# Mutating a minibinder against a Chloroflexota AAA family ATPase

The target is an AAA family ATPase from Chloroflexota, possibly a single domain of it.

Target sequence: MTKFASEVKRAYLLTGRPGSGKTTLLREVISRTGLKAGGFYTEEIRVQGIRQGFKIITLDGNSAILAHVDLRSSYRVSKYGVDLSELEQVAIPAIRQAIRWCDLIVIDEIGKMELILLSFRKVVEEAIESGKPVLGTIMLKPHPWADELKRHPAVRVILVNRDNHVQVAHQVSEWLKSWNG

Starting minibinder: SLQEELIKLGNENGVDTYDVLYVFESLGGLKNEEAVKEFKELIVRAKSEGMSEDEIEKEIEKLIKKFK

Predicted structure:
């Protein structure tokens, strides 16, 4: 057992402004890793170039609409109605399956919509405490729970912008290689 | 519940669920009756004054600072 094991980061969380390419970077790195990945990422729904909402896409091939301008819900973020049941029924089980059966847990995004649901916060904590690497994205704006997570000893937060995409992708790839041995 | 009431009021006035819950979490569940009153007034004012998302955020931070 190495004397530096307590300094090993178990979670890399990318942050940045909307449109900084966080999800693209995350997917590029996952596609190149030898680790079996599970969990979910989000994808925009666009009509004629205009964002209409977001969908959950699990790494094992399931998808669901997370939020949409036309979605009727008592829960709203900006102009989007949010379907919390899809987080509960699709995203959370995908994370739990990754904790049990995968080498890498992917969570995109720990953001405004996801943090409405307390059970989502719990499964993120379970993932970080699982002993497996967590690669994800996290909202840039302050939030009491998210800020505590960013300060977690096992968590590294990396700012992504258009100038550092290649550098960050390399950094994350090298970190994932360290989990292969 | 107060949380559900405030979410509904927010939806009617352009203050989204994230902002309502952010106030709730930041002020320990909004147990201070004056804070509740002022937050309801802010929510209604957001629509009547046509506040942007940034303006709403700034007013929320002022309210949190006042009652924290």
């Amino acid at each position: 057992m190495t004397k530096f094991a307590s300094e090993v980061k178990r979670a890399y969380l990318l942050t940045g402004r909307p449109g900084s390419g966080k999800t693209t970077l995350l997917r590029e790195v996952i596609s190149r890793t030898g680790l079996k990945a599970g969990g979910f990422y989000t994808e925009e729904i666009r009509v004629q170039g205009i964002r209409q909402g977001f969908k959950i896409i699990t790494l094992d091939g399931n998808s669901a609409i997370l939020a949409h301008v036309d979605l009727r819900s008592s829960y709203r973020v900006s102009k989007y109605g949010v379907d919390l049941s899809e987080l509960e029924q699709v995203a959370i089980p995908a994370i739990r399956q990754a904790i049990r059966w995968c080498d890498l847990i992917v969570i995109d995004e720990i953001g405004k919509m996801e943090l409405i649901l307390l059970s989502f916060r719990k499964v993120v904590e379970e993932a970080i405490e699982s002993g497996k690497p967590v690669l994800g994205t996290i909202m840039l704006k302050p939030h009491p729970w998210a800020d505590e997570l960013k300060r977690h000893p096992a968590v590294r937060v990396i700012l992504v912008n258009r100038d550092n995409h290649v550098q960050v992708a390399h950094q994350v790839s090298e970190w994932l290689k360290s989990w292969n041995g | 519940s107060l949380q559900e009431e405030l979410i509904k009021l927010g939806n009617e006035n352009g203050v989204d669920t994230y902002d309502v819950l952010y106030v709730f979490e930041s002020l320990g569940g909004l147990k201070n009756e004056e804070a509740v009153k002022e937050f309801k007034e802010l929510i209604v004012r957001a629509k009547s004054e046509g506040m942007s998302e940034d303006e709403i955020e700034k007013e929320i931070e002022k309210l949190i600072k006042k009652f924290k």

All structures here are computed models, so every effect on binding is a prediction and none is a measurement.

1. The Asp16 to Ile variant is predicted to bind far less avidly than the baseline, which is the starting design. Asp16 sits in the loop before the binder's second helix, where it rests against target Val77 and hydrogen-bonds to the backbone of target Ser78. Isoleucine could offer valine a greasy surface but cannot make that bond, which may be why the model finds no reliable placement for the variant.

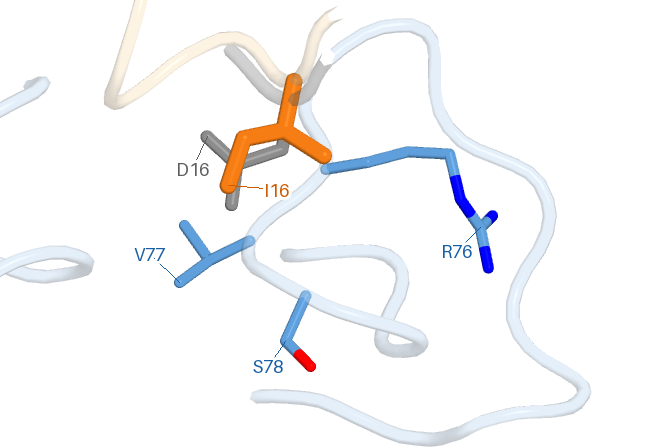
Asp16 to Ile near target Arg76, Val77 and Ser78, with the old side chain gray, the new one orange and target residues blue. These views use one predicted model apiece and draw its polar contacts as dashes; the text goes by what most predictions agree on, which may be fewer bonds.

2. Introduced together, Asp16 to Gln, Thr17 to Gln and Ser26 to Trp severely impair predicted binding. In the baseline, Thr17 of the second helix nestles among target Tyr75, Arg76 and Ile116, bonding to the Arg76 backbone through both its main chain and its hydroxyl. Ser26 only grazes target Pro144. The glutamines may be too long to preserve the backbone bonds at 16 and 17, but with no dependable complex and three simultaneous changes, we cannot assign the blame.

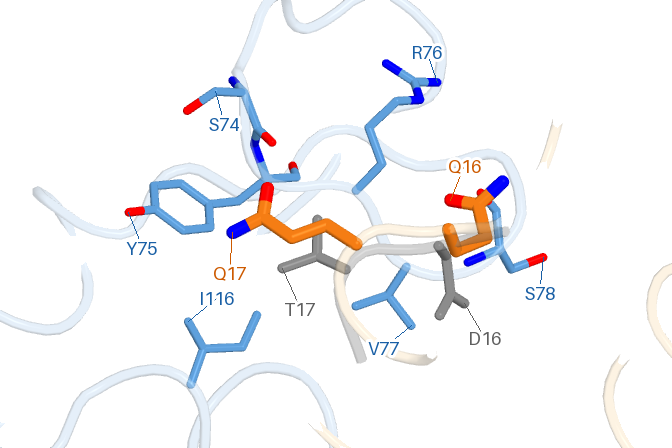
Thr17 to Gln and Asp16 to Gln, with target Ser74 through Ser78 and Ile116.

3. The affinity of the Tyr18 to Asp variant is estimated to be much lower than the baseline's. Tyr18, in the second helix, lies against target Lys112, Met139 and His143 and hydrogen-bonds to the backbone of target Pro142. Aspartate might seem a partner for the lysine, but it lacks the ring's surface and reach. The variant does not dock convincingly, suggesting that charge is no substitute here.

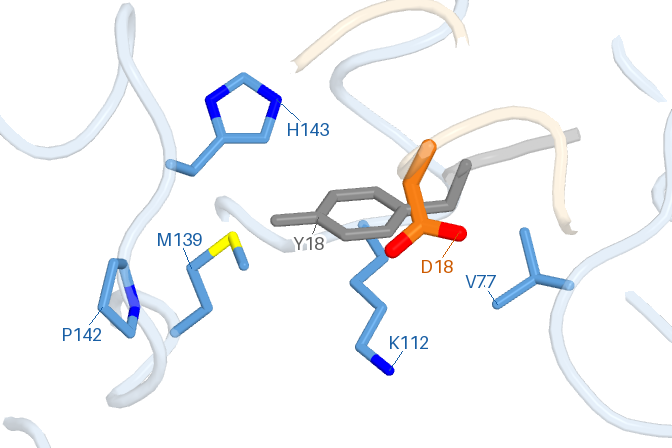
Tyr18 to Asp among target Lys112, Met139, Pro142 and His143.

4. The Leu21 to Tyr variant is expected to bind much more weakly than the baseline. Leu21, a helical turn beyond Tyr18, makes a hydrophobic contact with target Ile116. The mutant's position on the target is uncertain, and my reading is that a long, rigid ring with a polar tip fits poorly where leucine sits comfortably.

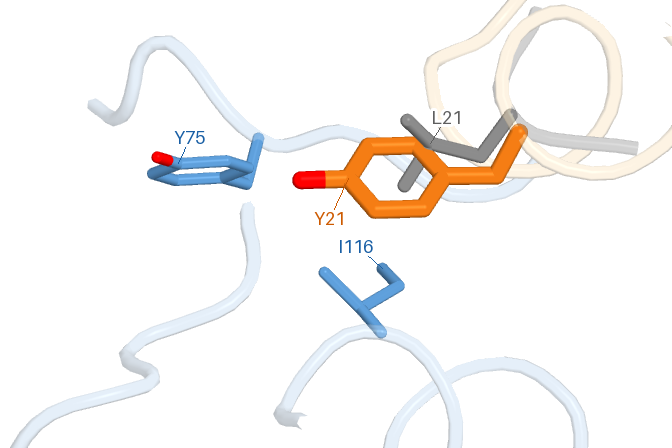
Leu21 to Tyr beside target Tyr75 and Ile116.

5. Swapping in Asn11 to Arg, Glu53 to Thr and Glu57 to Trp sharply reduces predicted binding. Asn11, in the binder's first helix, hydrogen-bonds to the backbone of target Ser74 and leans on target Arg76. In its fourth helix, Glu53 hydrogen-bonds to target Ser78 and Glu57 forms a salt bridge with target Lys141. No trustworthy complex emerges. Removing acids and adding an arginine plausibly suits this basic surface badly, though the individual effects cannot be separated.

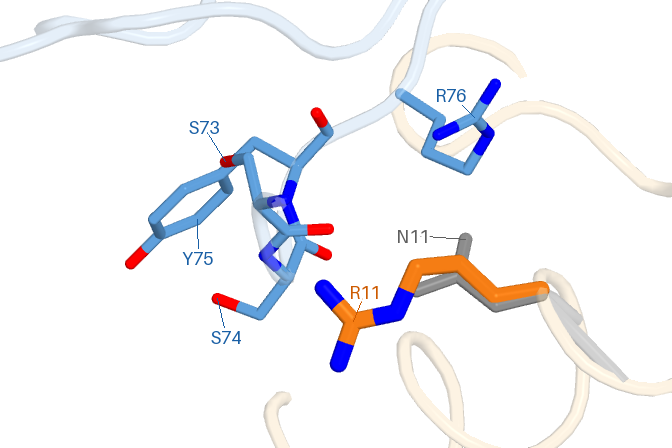
Asn11 to Arg, superposed on the baseline complex, with target Ser73, Ser74, Tyr75 and Arg76.

6. With Ile7 to Val, Tyr22 to Phe and Ser26 to Ile, the estimated affinity falls far below the baseline's. Ile7, in the first helix, just brushes target Ser74 and Tyr75, while Tyr22 in the second lies against target Pro144, close to Ser26. The mutations look mild, and phenylalanine keeps the ring that meets the proline, yet the model cannot settle on a binding mode. The baseline contacts do not explain so large a loss.

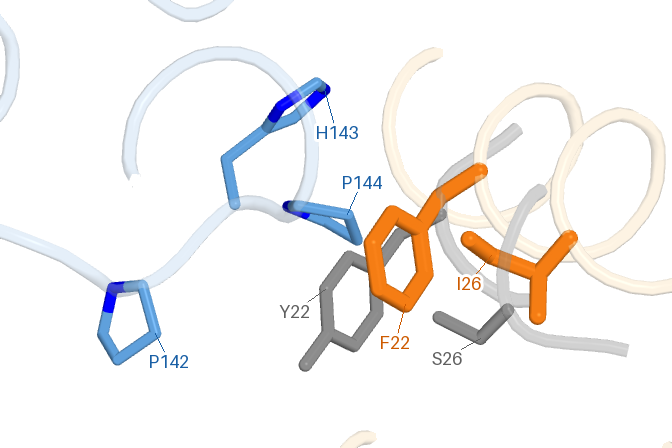
Tyr22 to Phe and Ser26 to Ile near target Pro142, His143 and Pro144.

7. A design combining Asp16 to Glu, Tyr18 to Asp and Glu25 to Leu is expected to bind far less tightly than the baseline, and has no credible docked structure. It lengthens the acid that bonds to target Ser78, removes the ring at 18 and gives up the salt bridge from Glu25, in the second helix, to target Arg121. Tyr18 to Asp alone is already predicted to be very damaging, so we learn little about the other two.

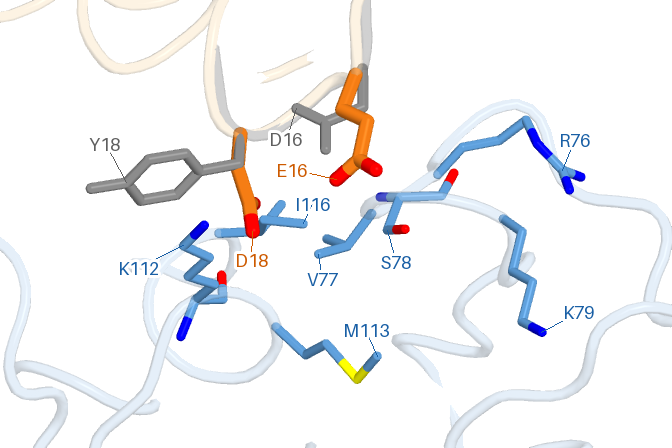
Tyr18 to Asp and Asp16 to Glu, overlaid on the baseline complex, with target residues including Val77, Ser78 and Lys112.

8. The Ile7 to Phe mutation boosts predicted binding. Where isoleucine only skimmed target Ser74 and Tyr75, phenylalanine packs properly against Tyr75, and elsewhere binder Tyr22 gains a contact with target His143. The larger aromatic side chain probably closes a gap at this edge of the interface. This design becomes the baseline.

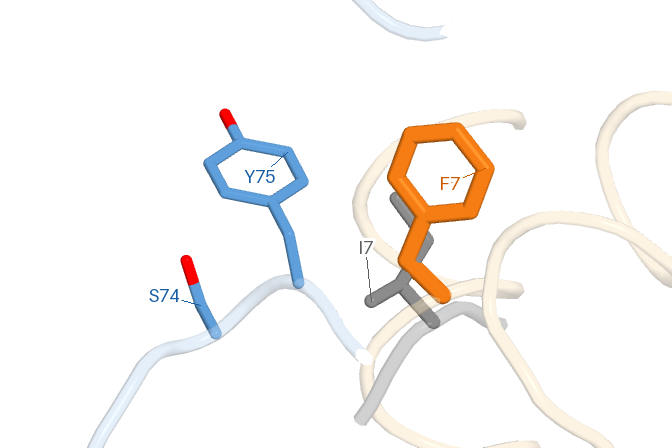
Ile7 to Phe beside target Ser74 and Tyr75.

9. The Val36 to Leu variant has a higher estimated affinity than the baseline. Position 36 is in the binder's third helix, and neither residue keeps any persistent contact with the target, so the contacts offer no explanation. Leucine favors helices more than valine does and might steady the fold, but that is conjecture. Leu36 is carried forward along with Phe7.

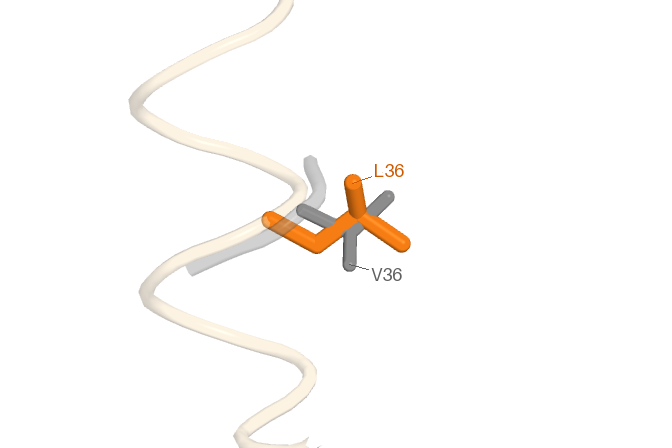
Val36 to Leu, with no target residue near enough to be drawn.

10. Reverting Phe7 to Ile gives a design predicted to bind less avidly than the baseline. The firm contact with target Tyr75 shrinks back to a light touch on Ser74 and Tyr75, and a hydrogen bond that the baseline makes from binder Glu25 to target His143 disappears. This agrees with design 8 in suggesting that contact with Tyr75 is useful. Phe7 stays in the baseline.

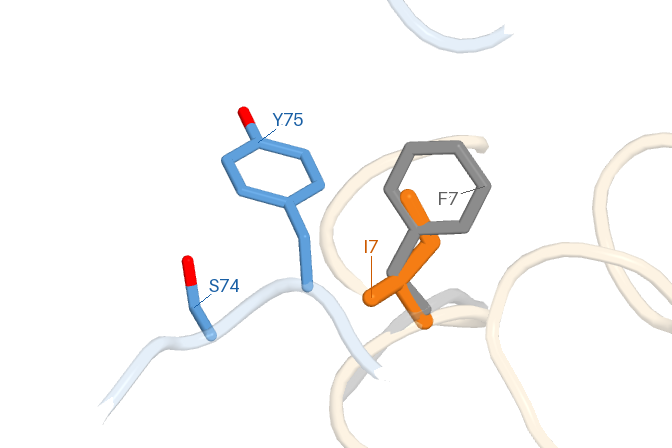
Phe7 to Ile next to target Ser74 and Tyr75.

11. The Leu21 to Asn mutation greatly weakens predicted binding. Asparagine gives up the contact with target Ile116 and makes only glancing approaches to target Leu115, Arg121 and His143. Binder Tyr18 and Glu25 also lose their hold on His143. Taken with the tyrosine in design 4, this suggests that position 21 needs both the nonpolar character and roughly the shape of leucine.

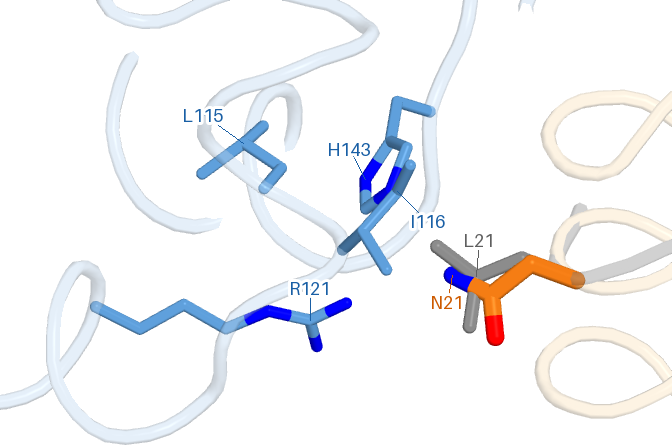
Leu21 to Asn among target Leu115, Ile116, Arg121 and His143.

12. With Phe7 to Ile, Asp19 to Asn and Lys31 to Glu together, the estimated affinity rises above the baseline's. This time Ile7 does pack against target Tyr75, although binder Thr17 loses its packing with target Tyr75 and Arg76, and binder Tyr18 its contact with target His143. Neither position 19, in the second helix, nor position 31, in the following loop, engages the target steadily before or after. Since the reversion alone lowered predicted binding in design 10, the other mutations, singly or jointly, appear to more than compensate, perhaps by subtly reseating the binder. All three enter the baseline.

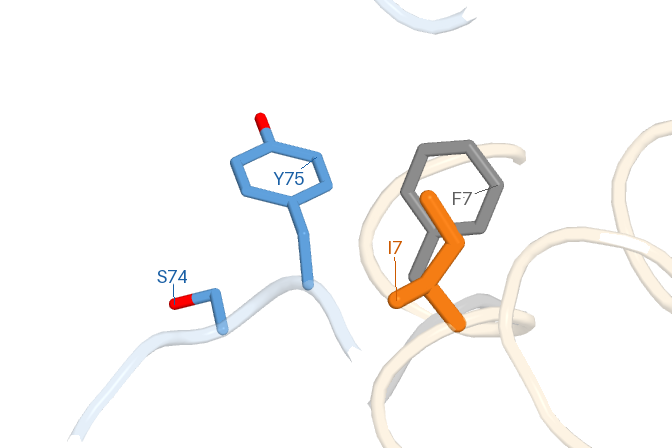
Phe7 to Ile in this design, with target Ser74 and Tyr75.

13. The Thr17 to Val variant is predicted to bind far more weakly than the baseline. Valine is almost the same shape as threonine, so in principle it could keep both the contact with target Ile116 and the main-chain bond to target Arg76. What it lacks is the hydroxyl that bonds to the Arg76 backbone. The model no longer places the binder with any certainty, which points to that hydroxyl as an anchor.

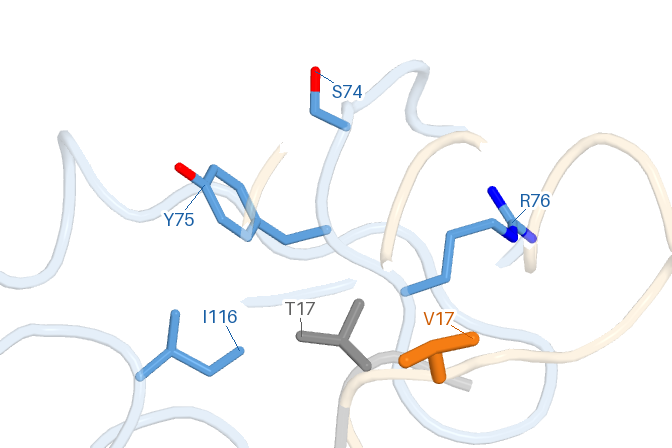
Thr17 to Val, superposed on the baseline complex, with target Ser74, Tyr75, Arg76 and Ile116.

14. Swapped into the baseline, Ser26 to Asp severely impairs predicted binding and leaves no well-defined complex. The serine makes only marginal contact with target Pro144, so lost contacts hardly account for this. There may be little room for a larger side chain, or a charge may be unwelcome beside the proline. Tryptophan and isoleucine here also appeared in designs with much weaker predicted binding, though always alongside other mutations.

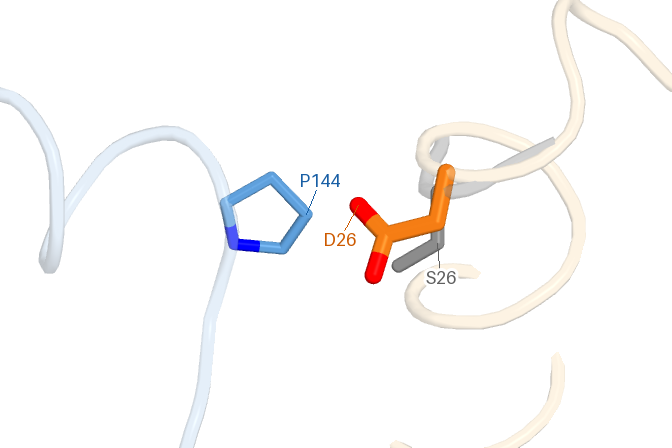
Ser26 to Asp, overlaid on the baseline complex, beside target Pro144.

15. The affinity of the Asp16 to Leu variant is estimated to be far below the baseline's, again without a reliable docking. Leucine is close to aspartate in outline and could cover target Val77, but like isoleucine in design 1 it cannot bond to the backbone of target Ser78. That polar interaction seems to matter more than extra hydrophobic surface.

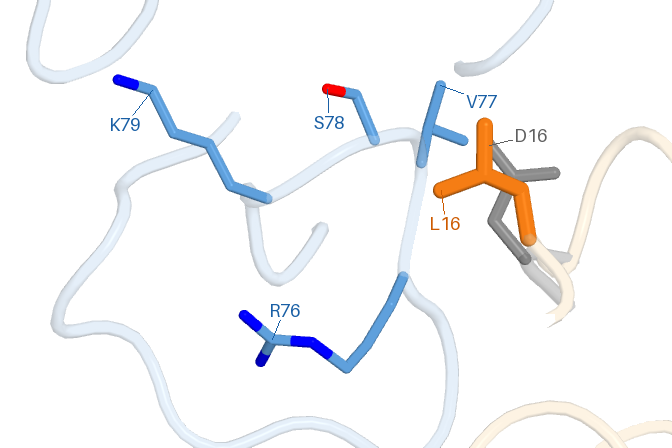
Asp16 to Leu, superposed on the baseline complex, with target Arg76, Val77, Ser78 and Lys79.

The best design overall is design 12: SLQEELIKLGNENGVDTYNVLYVFESLGGLENEEALKEFKELIVRAKSEGMSEDEIEKEIEKLIKKFK

It differs from the start by Asp19 to Asn, Lys31 to Glu and Val36 to Leu, with position 7 back at isoleucine. Its interface is modeled with confidence and its predicted binding is far stronger than the starting design's, although none of these three residues steadily touches the target.

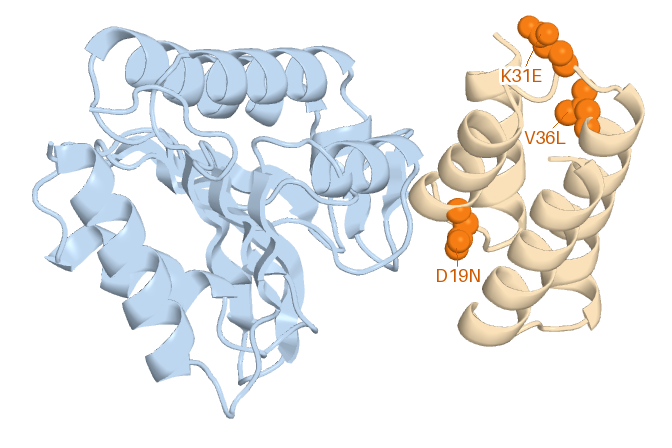
The whole final complex, with the target pale blue, the binder pale orange and side chains that differ from the start as orange spheres.

For this target, the predictions favor a binder that hydrogen-bonds to the backbone in and around the Tyr75 to Val77 strand. Binder Asn11 meets Ser74, Thr17 meets Arg76 and Asp16 meets Ser78, and single mutations argue for keeping the short polar side chains at 16 and 17. Beside these, the models favor a tyrosine at 18 that spans target Lys112 and Met139 and bonds to Pro142, a leucine at 21 against target Ile116, and a hydrophobic residue at 7 that reaches target Tyr75, whether phenylalanine or a well-seated isoleucine. Binder Tyr22 covers target Pro142 and Pro144, while Glu25 and Glu57 pair with target Arg121 and Lys141, though none of these three was mutated alone.

The predictions argue against hydrophobic replacements at binder positions 16 and 17, a short acid at 18, a bulky or polar residue at 21, and aspartate in place of the small serine at 26. With the anchoring residues preserved, they favor exploring positions outside the contact surface, where all the lasting changes lie.